The target is a HIT domain-containing protein from Actinomycetes.

Target sequence: MRTPDCPFCRIVQGDAPAMVLREWPDALAILPRNGVTAGHVLILPKTHVADVATDPSVSATTMLRAAELAAEVGDCNVITSRGPAATQTVPHLHIHLVPRAHGDGMLLPWTRPRTV

Starting nanobody, numbered sequentially along its chain: DVQLVESGGGLVQPGGSLRLSCAASGFTFSRYVMGWFRQAPGKEREFIGAIDNSDDSTYYAVSEKGRFTISRDNSKNTLYLQMNSLRPEDTAVYYCAAVLRRPNRRISFEEFSYWGQGTLVTVSS

The predicted pose of the binder on its target:
């Protein structure tokens, strides 16, 4: 019998390197490796679930911890993705806390350029 | 023994830039994670960011919001903090810190065990 080789599970178990910003009994906040956006944080449950839809109770707890961190920052987005069409590459729920600034160039579904 | 000495602090006007240096001695650079912290008067020490000297991975805390860059010069055993667009709220004593990297172990900011004496940065008109 084999345990899945999940990169985030390895970090939770202490079997892989990571810079831990904050730890709760049920979740971990880590700084992304070689982050391209300053202040970008990943919040992930210690319980392995694939995405936001797999176990709503785990998702709710994970969002609670993300909200606690979001209260400590200014303008930000809180984003999680499910499935390859939404660009999910690691099948372990993680929530992106992404700091925002005027003119930073990040496009969202409702900020696309006007056609008029 | 491990020694960390910060320099480059001083008085700077809002909107200015400053580069801090941390000269490190007494250890094999590639075996450590090194980082920068700051402490404003009456506030808790705040993590800014770190570099893992074993693989050059960098990490930045939310609070610096893209204005600060961590780098190093292996030939001089020196860690740098480039600070841009400085604001009065960046006024603090800035500390360099280090922790020994162990295989297969994650690191939290509470584990940094070697500290410099700090360098004062004042941002004021």
């Amino acid at each position: 019998m084999r345990t899945p080789d999940c990169p985030f599970c390895r970090i939770v178990q202490g079997d892989a390197p990571a810079m831990v910003l904050r730890e709760w009994p049920d979740a971990l906040a880590i700084l992304p490796r070689n982050g391209v956006t300053a202040g970008h944080v990943l919040i992930l449950p210690k319980t392995h679930v694939a995405d936001v839809a797999t176990d709503p109770s785990v998702s709710a707890t994970t969002m609670l911890r993300a909200a606690e961190l979001a209260a400590e920052v200014g303008d930000c987005n809180v984003i999680t993705s499910r499935g390859p069409a939404a660009t999910q590459t690691v099948p372990h729920l993680h929530i992106h806390l992404v700091p925002r600034a005027h003119g930073d160039g990040m496009l969202l579904p409702w900020t696309r350029p006007r056609t008029v | 023994d491990v020694q960390l000495v910060e320099s480059g602090g001083g008085l700077v006007q809002p909107g200015g830039s400053l580069r801090l240096s941390c000269a490190a001695s007494g250890f094999t650079f590639s075996r450590y994670v090194m980082g920068w912290f700051r402490q404003a008067p009456g506030k808790e020490r705040e993590f800014i960011g770190a570099i893992d000297n074993s693989d050059d991975s960098t990490y930045y805390a939310v609070s610096e919001k893209g204005r600060f860059t961590i780098s190093r010069d292996n030939s001089k055993n020196t860690l740098y903090l480039q600070m841009n667009s400085l604001r009065p709220e960046d006024t603090a004593v800035y500390y360099c810190a280090a922790v020994l990297r162990r295989p297969n172990r994650r690191i939290s900011f509470e584990e940094f065990s070697y500290w410099g004496q700090g360098t004062l940065v004042t941002v004021s008109s």

Every structure and binding outcome here comes from computation, and nothing has been measured.

What does Arg106Pro do in the nanobody's CDR3 loop? Arg106 hydrogen bonds to the backbone of target Ile11 and Val12, rests against Ala18 and Val20, and forms a salt bridge with Glu23. The variant is a poorer predicted binder than the starting design, with no reliable placement on the target. Proline cannot make those polar contacts, and in this background apparently nothing compensates.

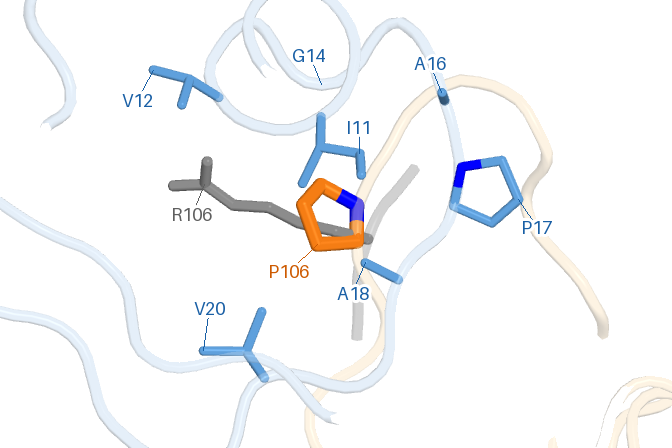
Arg106Pro, with the old side chain in gray, the new one in orange, and target residues including Ile11, Val12 and Ala18 in blue. Throughout, dashed lines are the polar contacts of just the one model drawn; the text follows the consensus of the predictions, so the two can differ.

How does Asn104Asp + Arg106Pro + Ile107Val fare? Beyond the arginine's contacts, Asn104 touches target Asp15, while Ile107 lies against Met19 and pairs its backbone with Ala18 and Val20. The combination is expected to reduce affinity. No convincing complex emerges, so the two added substitutions do not rescue the proline.

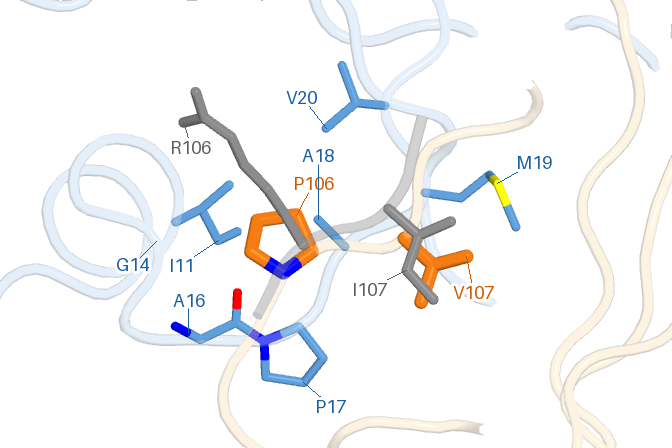
Arg106Pro and Ile107Val near target Ala18, Met19 and Val20.

What happens with Arg101Met? In the starting design, Arg101 leans on target Pro17. The substitution is predicted to weaken binding and leaves the docking uncertain. Methionine keeps a long side chain but drops the charge, which may matter, although the contact with Pro17 does not explain why.

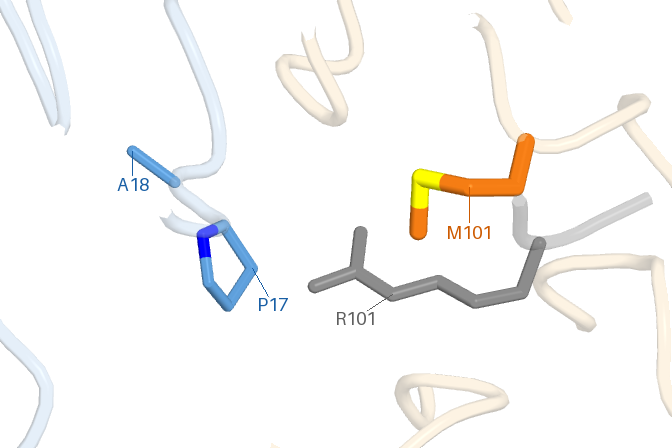
Arg101Met beside target Pro17 and Ala18.

What about Arg105Leu + Ile107Phe + Phe109Val? Arg105 grazes target Gly14, Ala16 and Pro17, Ile107 runs along Ala18 to Val20, and Phe109 brushes Val20 and Leu21. This set is expected to hurt, and the starting design remains the current lead. Without a dependable structure, the loss cannot be traced to any one substitution.

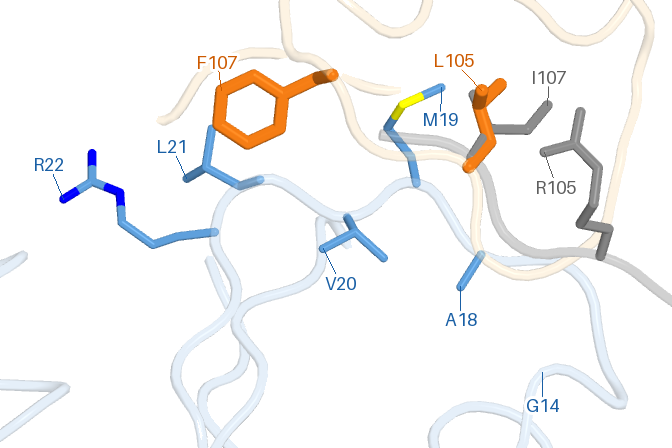
Ile107Phe and Arg105Leu, overlaid on the earlier pose near target Ala18, Met19 and Val20.

How does Asp52Glu + Arg106Pro + Phe109Val compare? Asp52, in CDR2, has no lasting target contact, Arg106 holds target Ile11, Val12 and Glu23 through polar bonds, and Phe109 only skims Val20 and Leu21. The result is a far better predicted binder and becomes the current lead.

Pro106 now nestles against target Ile11, Gly14 and Ala18. Val109 meets Met19 and Leu21 and forms a backbone hydrogen bond with Val20, while Glu52 just reaches Arg33. Binder Asn104 trades its contact with target Asp15 for a backbone bond to Ala16, and binder Arg101 leaves Pro17. A plausible reading is that a rigid proline and a smaller valine let CDR3 settle along the target strand. Both have appeared in poorer variants, however, and Glu52 is not tested alone, so the credit belongs to the trio.

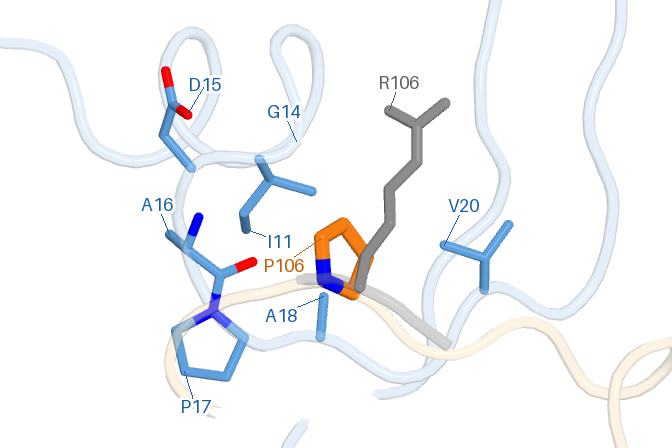
Arg106Pro among target Ile11, Gly14 and Ala18.

What follows from Tyr59Phe in CDR2? Tyr59 sits against target Met19, Leu31, Pro32 and Arg33. Relative to the new lead, the substitution is predicted to be severely damaging, and the nanobody finds no credible position. Only a hydroxyl is removed, which suggests that this group matters, although no hydrogen bond from it is evident.

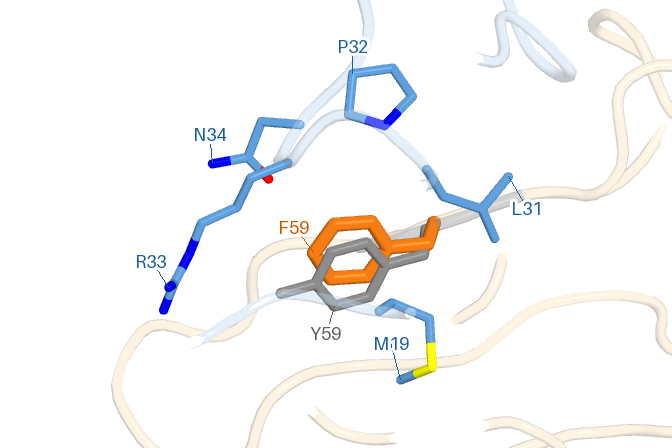
Tyr59Phe, overlaid on the earlier pose with target Met19, Leu31, Pro32 and Arg33.

Where does Ala50Glu + Tyr59His + Arg101Lys take the design? Ala50 lightly touches target Met19, Tyr59 covers Met19 and Leu31 to Arg33, and Arg101 now has no steady partner. These substitutions are expected to reduce affinity sharply, and no clear binding mode remains. A charge and a smaller, more polar ring may suit the greasy Met19 and Leu31 patch poorly.

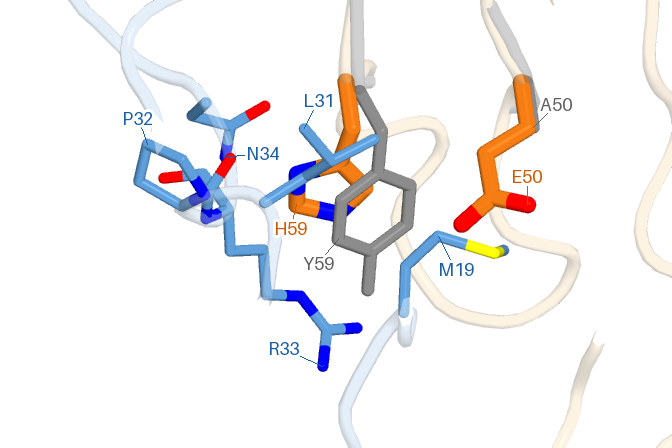
Tyr59His and Ala50Glu, overlaid on the earlier pose by target Met19 and Leu31.

What is the effect of Arg105Lys + Ile107Phe + Ser108Lys? Arg105 skims the target loop around Gly14, Ile107 lies on Met19, and Ser108 grazes Val20. The variant is a poorer predicted binder than the current lead. Yet Lys105 hydrogen bonds to the backbone of target Gly14, Phe107 keeps isoleucine's contacts, and Lys108 rests on Val20 and forms a salt bridge with Glu23. The contacts do not explain the decline.

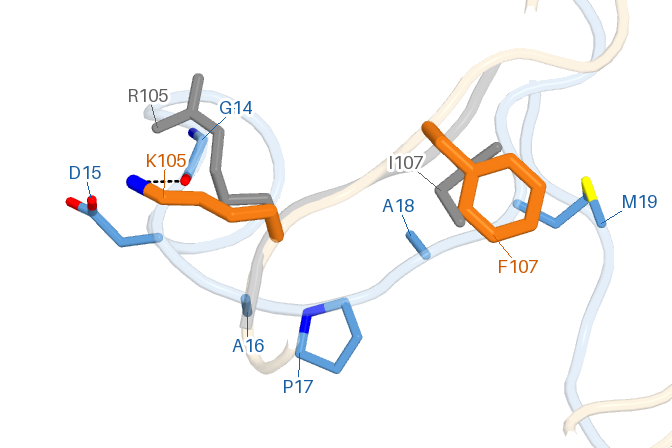
Ile107Phe and Arg105Lys along target Gly14 through Met19.

What does Glu52Asp + Arg105Leu + Pro106Leu bring? Glu52 has a faint contact with target Arg33, Arg105 brushes the Gly14 loop, and Pro106 fits against Ile11, Gly14 and Ala18. The trio is predicted to weaken binding greatly, with no trustworthy complex. Losing proline's rigidity could contribute, but this trial cannot separate that from the other changes.

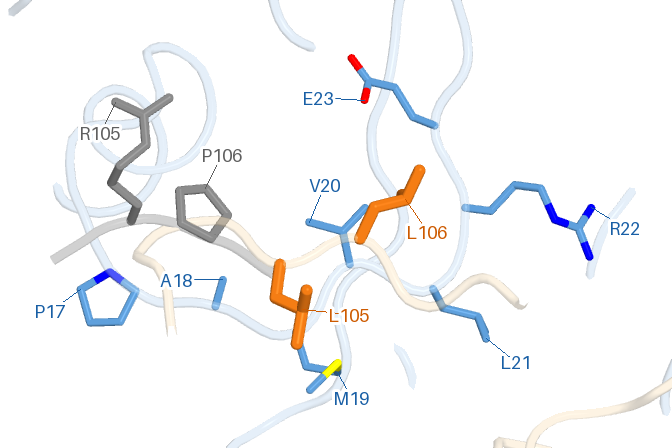
Pro106Leu and Arg105Leu, overlaid on the earlier pose beside target Pro17 through Glu23.

And Arg105Phe by itself? Arg105 makes only glancing contact with target Gly14, Ala16, Pro17 and Ala18. The substitution is expected to hurt badly, and the docking becomes unreliable. Such light contacts cannot account for so large an effect. Perhaps the loop needs a flexible, positively charged residue here.

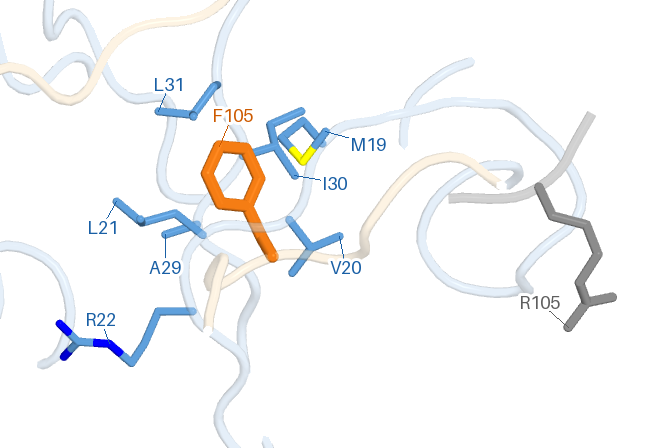
Arg105Phe, overlaid on the earlier pose with target Met19, Val20 and Leu21.

How does the design respond to Thr58Leu? Thr58 uses its backbone to hydrogen bond with target Asn34. The substitution is predicted to be tolerated, with essentially no change, so the current lead keeps threonine. Leu58 makes the same bonds, and binder Phe47 gains a contact with target Met19. The side chain probably matters little because the main chain does the work.

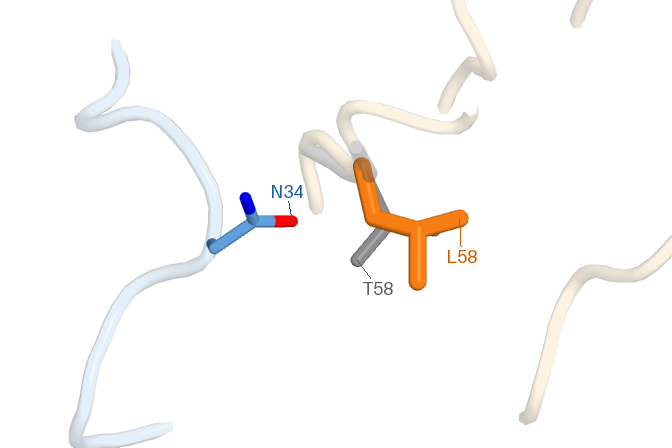
Thr58Leu next to target Asn34.

What comes of Ala50Val + Tyr59Leu + Arg105Glu? Ala50 borders target Met19, Tyr59 spans Met19 and Leu31 to Arg33, and Arg105 skirts the Gly14 loop. This is a much poorer predicted binder, lacking a well-defined position. Removing the aromatic ring and reversing the charge are both plausible causes, since positions 59 and 105 are each sensitive on their own.

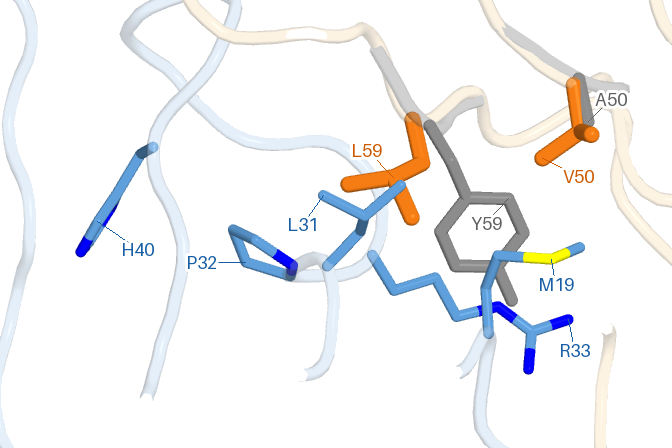
Tyr59Leu and Ala50Val, overlaid on the earlier pose near target Met19, Leu31 and Pro32.

What does Pro106Ile change? Pro106 contacts target Ile11, Gly14 and Ala18. The substitution is expected to reduce affinity. Ile106 nevertheless keeps those partners, reaches Val20 and forms a backbone hydrogen bond with Ala16. Proline's value in this background may therefore lie in restricting the loop's shape more than in what it touches.

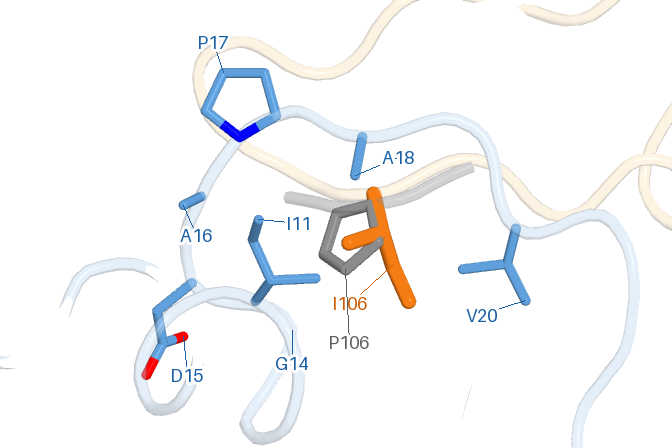
Pro106Ile with target Ile11, Gly14, Ala16, Ala18 and Val20.

How does Ala50Arg + Ser57Gly + Tyr59Pro turn out? Ala50 is at the edge of target Met19, Ser57 lies against Arg33 and hydrogen bonds to it, and Tyr59 covers the patch around Leu31. The combination is predicted to be highly damaging, and no reliable complex forms. Proline removes the ring and may distort the binder's strand, while a bulky arginine could crowd target Met19.

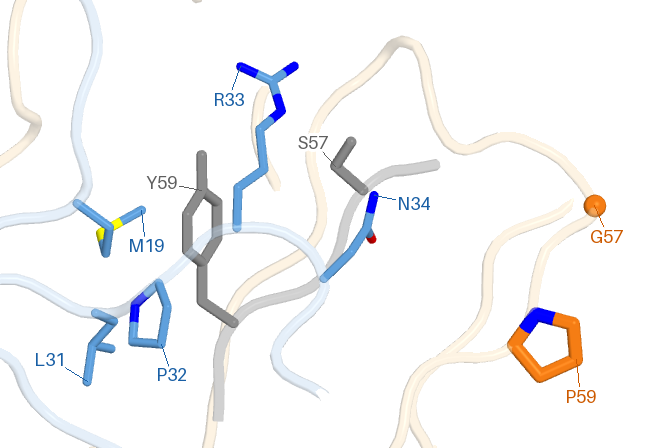
Tyr59Pro and Ser57Gly, overlaid on the earlier pose by target Leu31 through Asn34.

What about Asp55Glu + Arg105Trp + Ile107Val? Asp55 forms a salt bridge with target Arg33, Arg105 grazes the Gly14 loop, and Ile107 follows the strand at Met19. Together the substitutions are predicted to weaken binding substantially, leaving the placement unresolved. An aromatic residue at 105 echoes Arg105Phe, though the longer acid or shorter valine may also cost something.

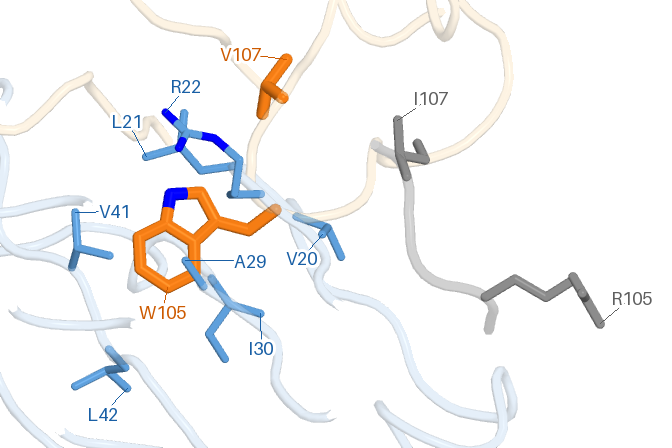
Arg105Trp and Ile107Val, overlaid on the earlier pose near target Val20, Leu21 and Arg22.

How does Asn104Met + Arg105Phe + Ile107Val perform? Asn104 pairs its backbone with target Ala16, Arg105 brushes the same loop, and Ile107 pairs with Ala18 and Val20. The variant is a far poorer predicted binder, with no convincing fit. Arg105Phe alone has a similarly large effect, so the trial says little about its companions.

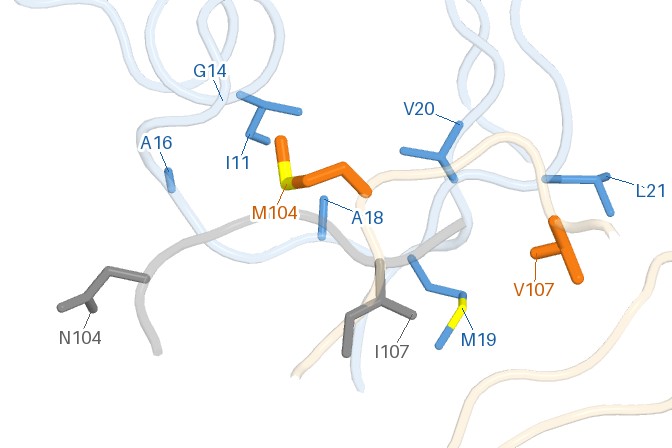
Asn104Met and Ile107Val, overlaid on the earlier pose with target Ala16, Ala18 and Met19.

What results from Thr58His + Arg105Thr + Pro106Leu? Thr58 bonds to target Asn34, Arg105 skims the Gly14 loop, and Pro106 sits against Ile11, Gly14 and Ala18. The set is expected to hurt considerably, and its docking is uncertain. Since position 58 accepts leucine, the CDR3 substitutions are the likelier causes, though histidine is untested alone.

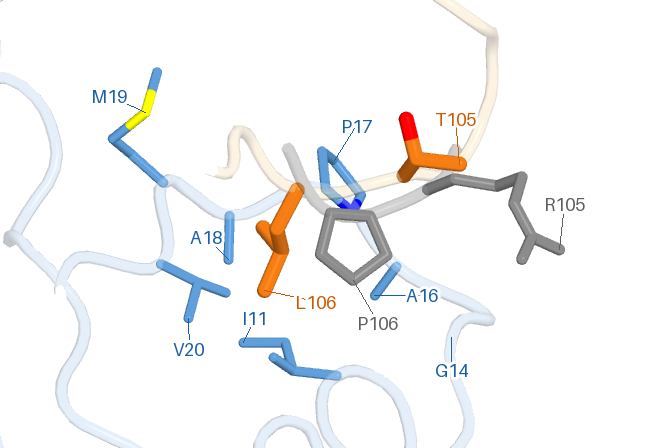
Pro106Leu and Arg105Thr, overlaid on the earlier pose beside target Ile11, Gly14 and Ala18.

And Ser57Gly by itself? Ser57 touches target Arg33 and hydrogen bonds to it. The substitution is expected to enhance affinity, and this variant becomes the current lead. Gly57 has only faint contact with target Arg33 and Asn34, so its contacts do not explain the gain. Glycine's backbone freedom may let CDR2 sit more comfortably. Its earlier poor showing probably reflects Ala50Arg, Tyr59Pro or both.

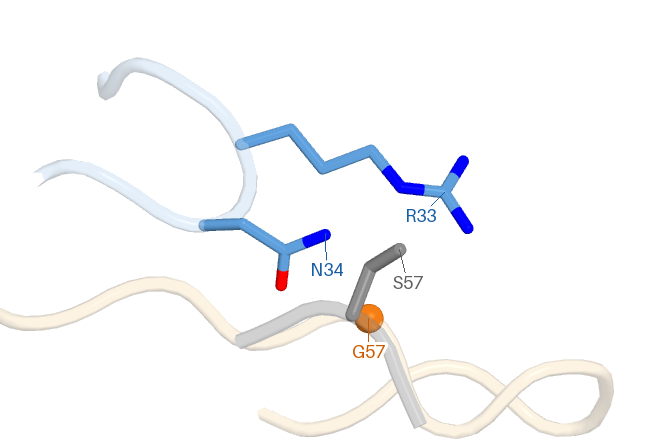
Ser57Gly beside target Arg33 and Asn34.

The best design overall carries Asp52Glu + Ser57Gly + Arg106Pro + Phe109Val. It is a far better predicted binder than the start, although confidence in its modelled interface is only moderate.

Final sequence: DVQLVESGGGLVQPGGSLRLSCAASGFTFSRYVMGWFRQAPGKEREFIGAIENSDDGTYYAVSEKGRFTISRDNSKNTLYLQMNSLRPEDTAVYYCAAVLRRPNRPISVEEFSYWGQGTLVTVSS

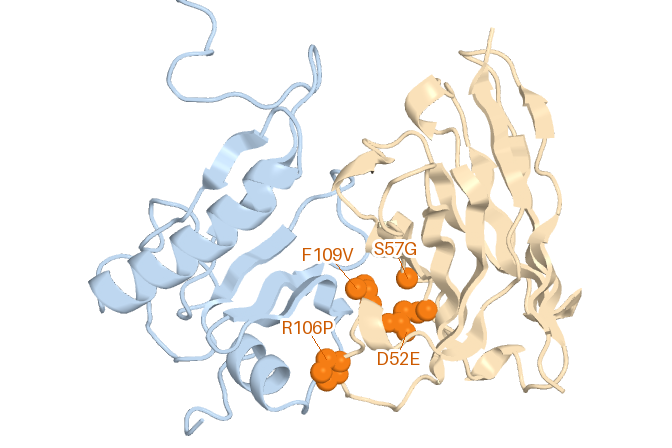
The final complex, with the target in pale blue, the binder in pale orange, and side chains that differ from the start as orange spheres.

For this target, the predictions favor backbone pairing supported by compact hydrophobic side chains. In CDR3, Asn104, Ile107 and Val109 bond to the main chain of target Ala16, Ala18 and Val20, while the latter two between them cover Met19 and Leu21. Pro106 fits against target Gly14 and Ala18, but is favored only in the company of Glu52 and Val109.

In CDR2, they favor tyrosine at 59 over target Met19 and Leu31, and glycine at 57. The acidic Asp55 pairs with target Arg33, and position 58, as threonine or leucine, offers its backbone to Asn34. The framework contributes too, though no trial varies it: Phe47 meets target Leu31, Tyr60 meets Ala38 and Gly39, and Val62 meets Gly39, Val73 and Pro99.

The predictions argue against replacing binder Tyr59, even with phenylalanine, or exchanging Pro106 for a larger aliphatic residue. They also favor keeping Arg105, since every variant that replaces it fares worse despite its light contacts. Extra contacts alone are no reason to expect tighter binding here.